User: The target is a cyclophilin-like domain-containing protein: MTINVYSNGNTIVFKLNESNASKELYAQLPLSIETENFGNNEKIFYPPIKLSIKNTPVANAKAGTLAYYAPWGDVVMFYKDFGSVRGLYELGSVVSGSENIKNIFGKIEIKKGKL

The starting binder is a nanobody, numbered sequentially along its chain: EVQLVESGGGLVQAGGSLRLFCAASGFTDSRYIMAWLRQAPGKRREWVADILGNVLADYADSVKDRFTISRDNAKNTVSLQMNSLKPEDTAIYFCARQKRPRRYVDGILESNLGYWGQGTQVTVSS

Backbone model:
């Protein structure tokens, strides 16, 4: 499973893992949704339906990691290394467009990837 | 208003089990950490366990593998299953809620707790 994130003329592609949280995110696509900055390493959005963390691995986040922060219910696109913390689960990682994650702002479009 | 009411304390023999309950009202947001703390006679209050959401539990080393915290968001309750009880578990047990949610909380400090129950006594006889 892959997803495409469209932001301000850029396309960023993430490959999702086989976790329950990733399958639940995939099932909600397509989304048109606002993004927020958090800290100096994260771009985040809130999927309309919170994800189950069942069978979902804890994250060891690096630049390009796609994660889910269960306590807040947001999906996180990391553009700098972070590590591990309680409640942070891995959804996947970037396979294309990693240099553009830091430039995400405003409303984005998220669609199921093609292959 | 936020209210927390503990129940389920009592006298039990060493090796026995008890289940504590905390009924919460006045909030429903699972982003608040809920915690159990305890205070033995003559000692400082100590953190026992906490839970973020309904699955992200953490425990003090002294109770790990013996105690289980759980949270039922539908019933707005937190519980503490206590197995293999020891005399050193004798204390007043308090349910508490975090003052406000924070991102990336690795542990809970007592100063981050703003709402408390009245406590329930657990006495473990040898």
């Amino acid at each position: 499973m892959t997803i495409n994130v469209y932001s301000n003329g850029n396309t960023i592609v993430f490959k999702l893992n086989e976790s329950n949280a990733s399958k639940e995110l995939y099932a909600q696509l397509p989304l048109s949704i606002e993004t927020e900055n958090f800290g100096n390493n994260e771009k985040i959005f809130y999927p309309p339906i919170k994800l189950s963390i069942k069978n979902t691995p804890v994250a060891n986040a690096k630049a390009g990691t796609l994660a889910y922060y269960a306590p807040w219910g947001d999906v996180v696109m990391f553009y700098k290394d972070f590590g591990s913390v309680r409640g942070l689960y891995e959804l996947g990682s970037v396979v294309s467009g990693s240099e553009n994650i830091k430039n995400i702002f405003g409303k984005i479009e998220i669609k199921k990837g093609k292959l | 208003e936020v209210q927390l009411v503990e129940s389920g304390g009592g006298l039990v023999q060493a090796g026995g089990s008890l289940r504590l309950f905390c009924a919460a009202s006045g909030f429903t947001d699972s982003r608040y950490i809920m915690a159990w703390l305890r205070q033995a006679p003559g000692k400082r209050r100590e953190w026992v366990a906490d839970i973020l959401g309904n699955v992200l539990a953490d425990y003090a080393d002294s109770v790990k593998d013996r105690f289980t915290i759980s949270r039922d968001n539908a019933k707005n309750t937190v519980s503490l299953q206590m197995n293999s009880l020891k005399p050193e578990d004798t204390a007043i047990y308090f349910c508490a809620r975090q003052k406000r949610p924070r991102r990336y909380v690795d542990g809970i400090l007592e100063s981050n707790l703003g709402y408390w129950g009245q406590g329930t006594q657990v006495t473990v006889s040898s």

Model: All structures and binding effects discussed here are computed rather than measured.

User: What does R102I/V105L in CDR3 do?

Model: This mutant scores below the starting sequence. Originally, Arg102 only grazes the target's Trp72, and Val105 its Tyr69 and Arg86. The mutant cannot be placed reliably on the target, and such faint contacts do not explain the decline.

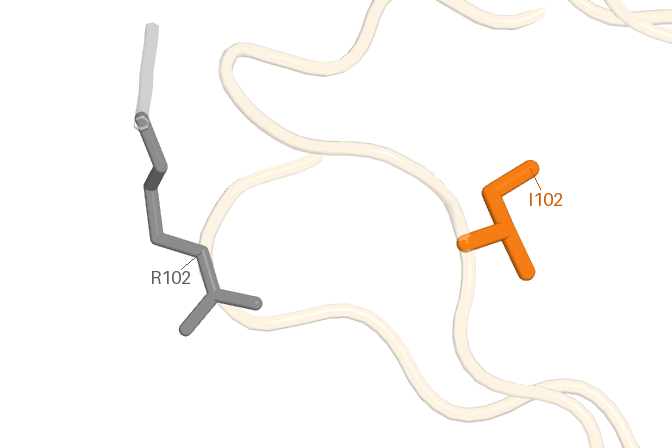
R102I overlaid on the parent pose, with the old side chain gray and the new one orange; target residues, blue in other close-ups, are too distant to appear. Throughout, dashed lines are the polar contacts of just the one model drawn; the description keeps to bonds found in a majority of the models.

User: What about L52D/D58S in CDR2?

Model: Predicted affinity decreases. In the parent sequence, Leu52 rests against the target's Pro71, and Asp58 lightly touches its Arg86. The replacements add a negative charge at one position and remove one at the other. With no dependable bound structure, this mutant cannot tell us which matters.

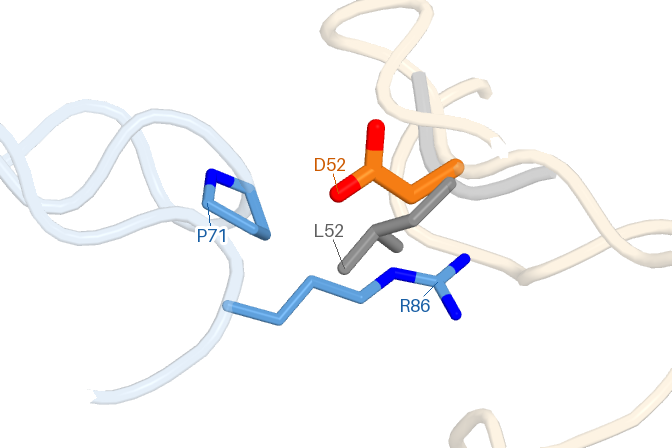
L52D overlaid on the parent pose, beside target Pro71 and Arg86.

User: How does L52Q/R103G fare?

Model: It is predicted to be deleterious. Arg103 in CDR3 lies against the target's Phe38, Tyr69 and Trp72 and forms salt bridges with its Glu42 and Asp74. Arginine suits such a site because its flat, positive tip can both stack on rings and pair with acids. Losing that side chain is a likely cause, but the mutant has no reliable pose, and Gln52 also changes the contact partner of target Pro71.

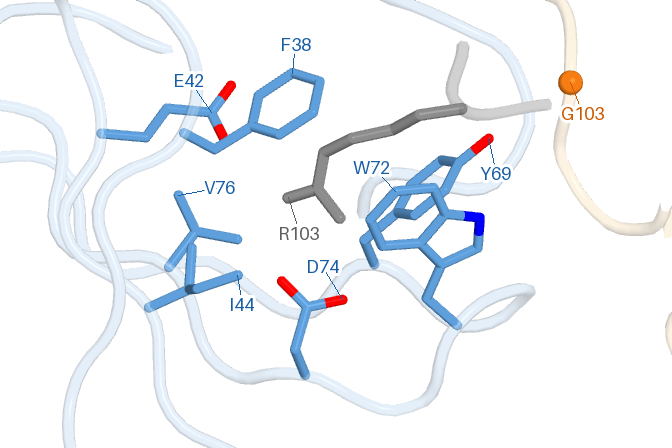
R103G overlaid on the parent pose, among target residues including Phe38, Glu42, Tyr69, Trp72 and Asp74.

User: And R31I/R103I?

Model: This pair also scores below the parent sequence, which remains the starting design. Arg31 in CDR1 originally leans on the target's Trp72. Isoleucine offers a hydrophobic surface to aromatic rings, but cannot reproduce arginine's reach or the salt bridges of Arg103. That may explain the result, although the mutant's placement is uncertain and neither replacement is isolated.

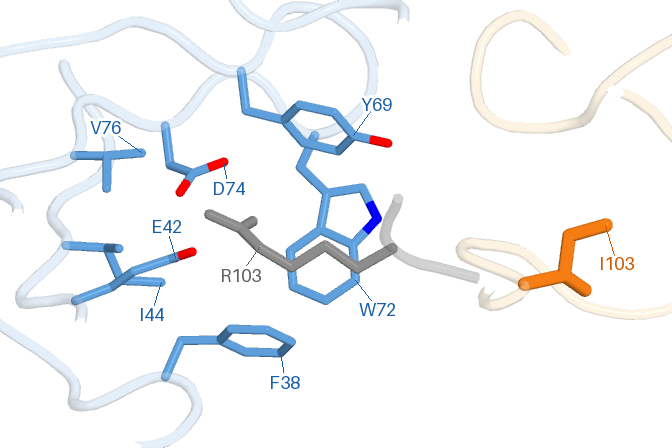
R103I overlaid on the parent pose, with target residues including Phe38, Glu42, Tyr69, Trp72 and Asp74.

User: What happens with L52D alone?

Model: Predicted affinity increases, and this mutant becomes the parent sequence. Asp52 still sits against the target's Pro71 and adds a hydrogen bond to its Tyr69, which leucine's side chain cannot make. This apparently outweighs the binder's Tyr104 losing its hydrogen bond to target Glu42 and its packing with target Tyr69 and Val85. The comparison also points to D58S as the liability in L52D/D58S.

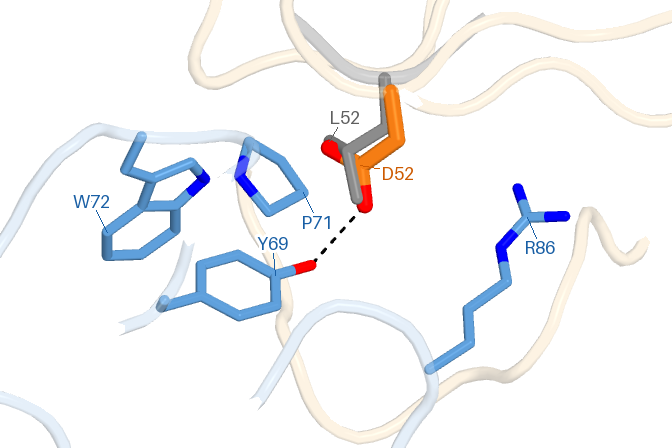
L52D with the old binder overlaid on the new pose, near target Tyr69, Pro71, Trp72 and Arg86.

User: What is the effect of D58Y/D106Y?

Model: The mutant scores below the new parent sequence. Asp58 now has a salt bridge with the target's Arg86, which Tyr58 trades for simple packing. Tyr106 reaches target Val85, where Asp106 has no stable partner. Other contacts shift both ways: Tyr104 regains its hydrogen bond to target Glu42, while Asp52 loses its bond to target Tyr69. The lost aspartate interactions may be worth more than the gains.

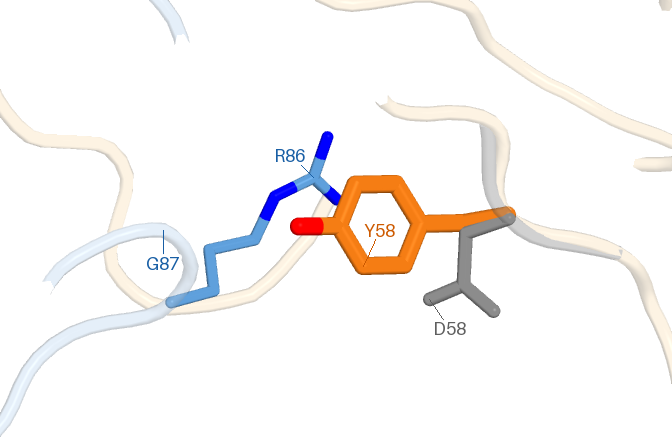
D58Y with the old binder overlaid on the new pose, beside target Arg86 and Gly87.

User: How about D52F?

Model: Predicted affinity decreases sharply. Phenylalanine cannot supply the hydrogen bond from Asp52 to the target's Tyr69, and its ring may be too bulky beside target Pro71. Crowding is only an inference, since no trustworthy complex emerges.

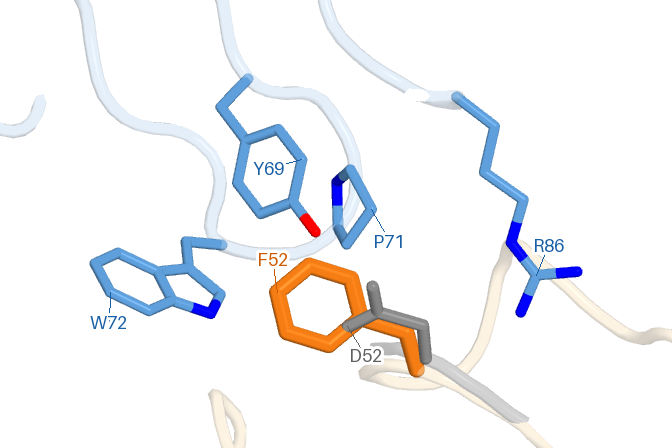
D52F overlaid on the parent pose, with target Tyr69, Pro71, Trp72 and Arg86.

User: What does P101L/D106S do in CDR3?

Model: It is predicted to be beneficial, and both replacements are carried forward. Pro101 lies against the target's Trp72, whereas Leu101 reaches its Phe38, a suitable partner for a longer hydrophobic side chain. Ser106 brushes target Arg86, where Asp106 has no lasting contact, and Arg103 gains packing with target Phe82. Either replacement, or both, could account for the gain.

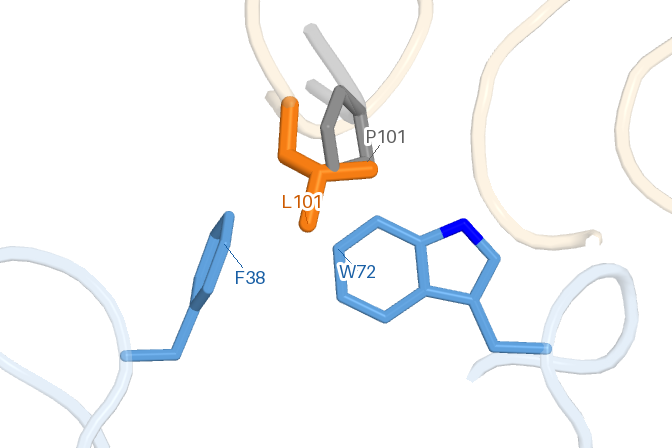
P101L next to the target's Phe38 and Trp72.

User: And R102I/Y104G?

Model: This mutant scores above the parent sequence and takes its place. Arg102 only skims the target's Phe38 and Trp72, and Ile102 has no persistent contact. Gly104 keeps the hydrogen bond that Tyr104 makes to target Tyr69, since it runs through the backbone and needs no ring. Arg103 gains packing with target Glu42, while Asp52 loses a hydrogen bond to target Trp72. Glycine may help the loop settle around Arg103, though this pair alone cannot assign the credit.

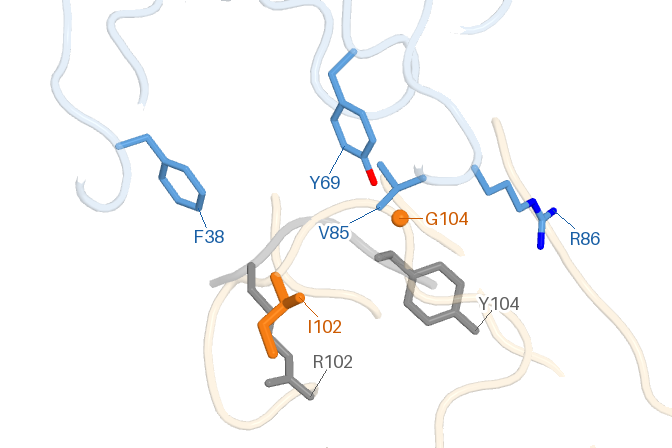
R102I/Y104G with the target's Phe38, Tyr69, Val85 and Arg86.

User: What if G104Y restores the tyrosine while Ile102 stays?

Model: That is predicted to be strongly deleterious. Gly104 hydrogen-bonds through its backbone to the target's Tyr69, whereas the mutant has no convincing bound arrangement. Because only position 104 changes, glycine itself is favored over tyrosine here, at least alongside Ile102.

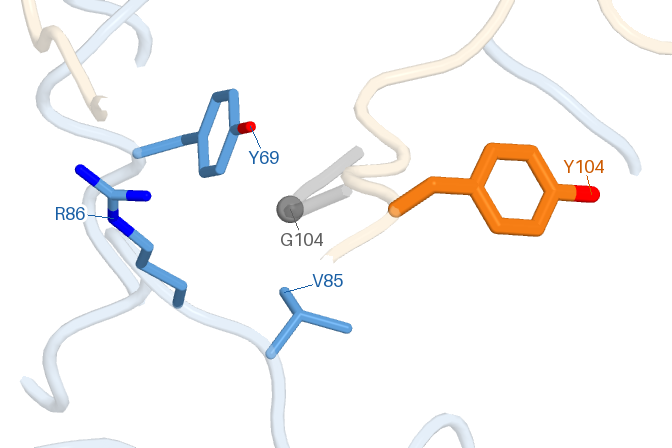
G104Y overlaid on the parent pose, near target Tyr69, Val85 and Arg86.

User: How does G107P compare?

Model: Predicted affinity increases, so Pro107 joins the parent sequence. Gly107 has no consistent target contact, and proline only just reaches the target's Arg86, while Arg103 loses its packing with target Phe82. These contacts do not explain the gain. Proline restricts the backbone and might hold CDR3 closer to its bound shape.

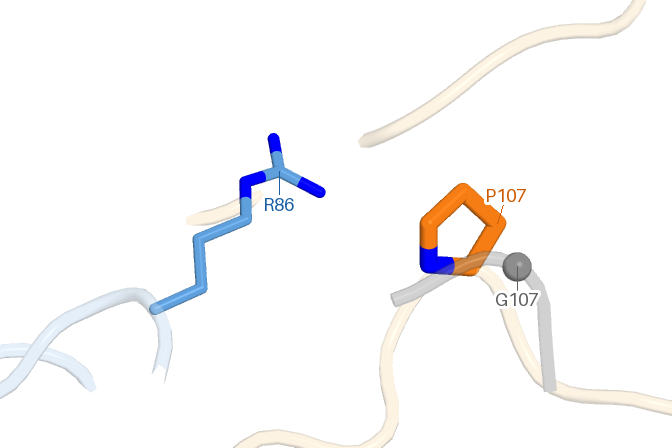
G107P beside the target's Arg86.

User: What about G53E/L101W?

Model: It scores far below the parent sequence. Gly53 in CDR2 sits at the edge of the target's Pro71, and Leu101 by now nestles against its Phe38 and Trp72. Both replacements add bulk, and glutamate adds charge as well. Either might disturb the fit, but the mutant has no credible pose to distinguish them.

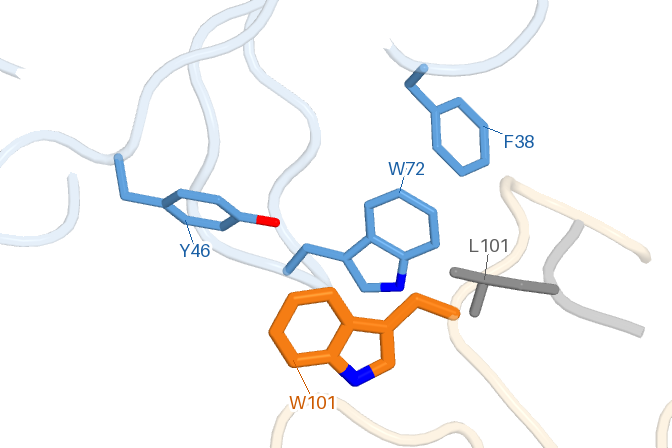
L101W with the target's Phe38, Tyr46 and Trp72.

User: What does G104Y do now that Pro107 is present?

Model: Predicted affinity again decreases steeply. Tyr104 keeps the backbone hydrogen bond to the target's Tyr69 and adds packing with its Arg86. Asp52 gains a hydrogen bond to target Trp72, as does the binder's Ala57 backbone to target Arg86, but Leu101 loses contact with target Phe38. The contacts hardly explain so large a drop; perhaps a side chain at 104 strains the loop.

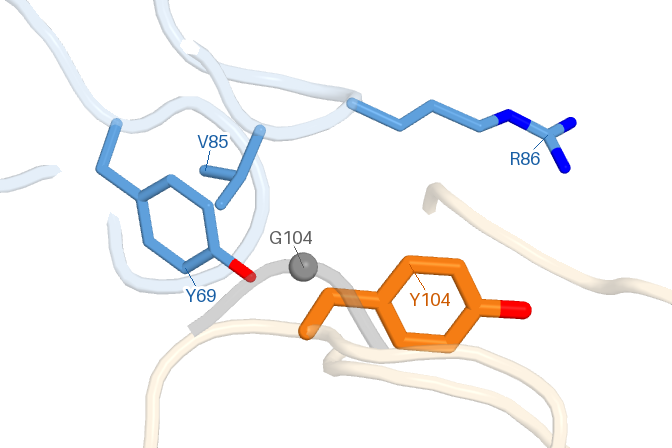
G104Y among the target's Tyr69, Val85 and Arg86.

User: How does D52A fare?

Model: The replacement is predicted to be deleterious. Ala52 still rests on the target's Pro71 but gives up the hydrogen bond to its Tyr69. New contacts, from the Ala57 backbone to target Arg86 and from Arg103 to target Phe82, do not compensate. With leucine, phenylalanine and alanine all trailing aspartate, the polar interaction probably matters.

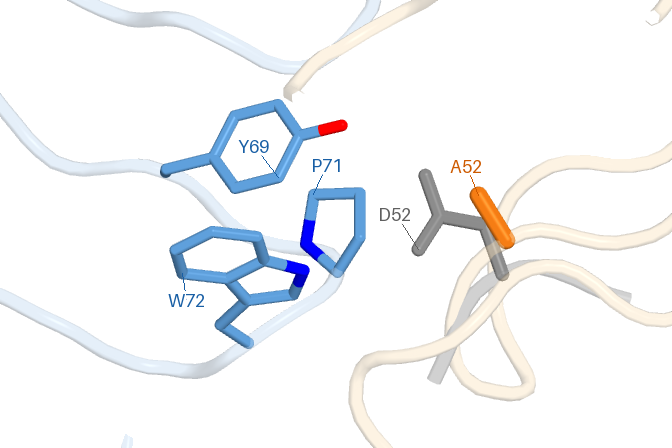
D52A near the target's Tyr69, Pro71 and Trp72.

User: And G104S?

Model: This mutant scores far below the parent sequence. The backbone hydrogen bond from Gly104 to the target's Tyr69 dwindles to a glancing contact with Ser104, although Ala57 gains a backbone bond to target Arg86. Since both small serine and large tyrosine fare poorly, the loop may need a backbone shape or close approach that glycine alone allows easily.

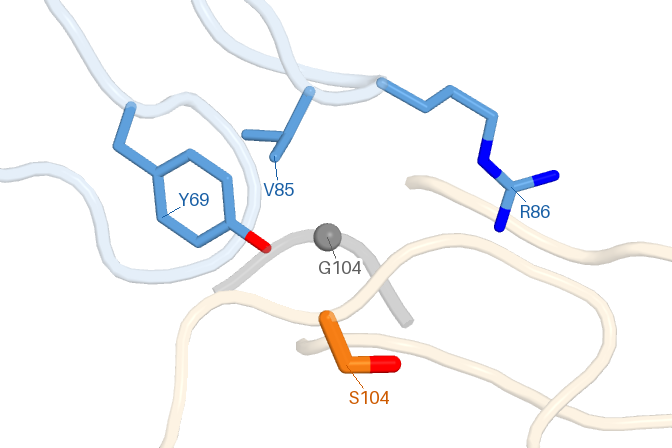
G104S with the target's Tyr69, Val85 and Arg86.

User: Which design comes out best overall?

Model: The mutant carrying L52D/P101L/R102I/Y104G/D106S/G107P scores far above the starting nanobody, and its interface is predicted with confidence.

Its sequence is: EVQLVESGGGLVQAGGSLRLFCAASGFTDSRYIMAWLRQAPGKRREWVADIDGNVLADYADSVKDRFTISRDNAKNTVSLQMNSLKPEDTAIYFCARQKRLIRGVSPILESNLGYWGQGTQVTVSS

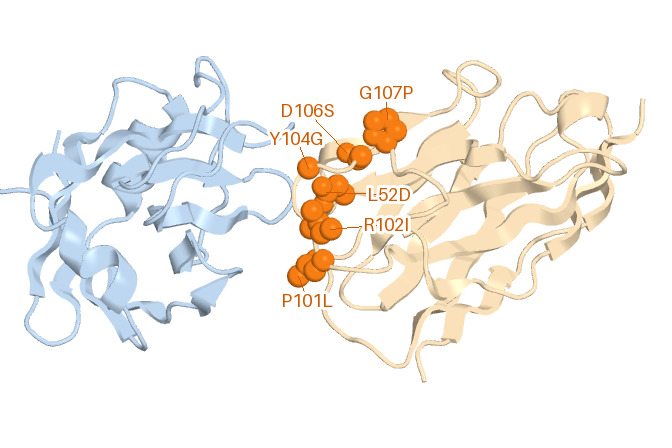
The whole final complex, with the target pale blue, the binder pale orange and the side chains that differ from the start as orange spheres.

User: What does this target want from a binder?

Model: The predictions favor a CDR3 that places Arg103 among the target's aromatic Phe38, Tyr69 and Trp72 and acidic Glu42 and Asp74. Nearby, they favor a medium-sized hydrophobic Leu101 against target Phe38 and Trp72, and Gly104 with its backbone bonded to target Tyr69. Ser106 makes a backbone hydrogen bond to target Arg86, and Pro107 may steady the loop.

In CDR2, they favor short acidic side chains: Asp52 to hydrogen-bond with target Tyr69 and Asp58 to pair with target Arg86. Between them, Val55 and Leu56 provide hydrophobic packing around target Pro71. In CDR1, Arg31 forms a salt bridge with the target's Glu36, hydrogen-bonds to its Tyr46, and meets its Trp72 through both packing and a backbone bond.

Single replacements support the choices at binder positions 52, 104 and 107, while the rest depend on paired replacements or modelled contacts. The predictions argue most clearly against tyrosine or serine at 104 in the final loop and nonpolar residues at 52, especially phenylalanine. More tentatively, they disfavor removing the charge of Arg103 or Asp58, or enlarging positions 53 and 101 together.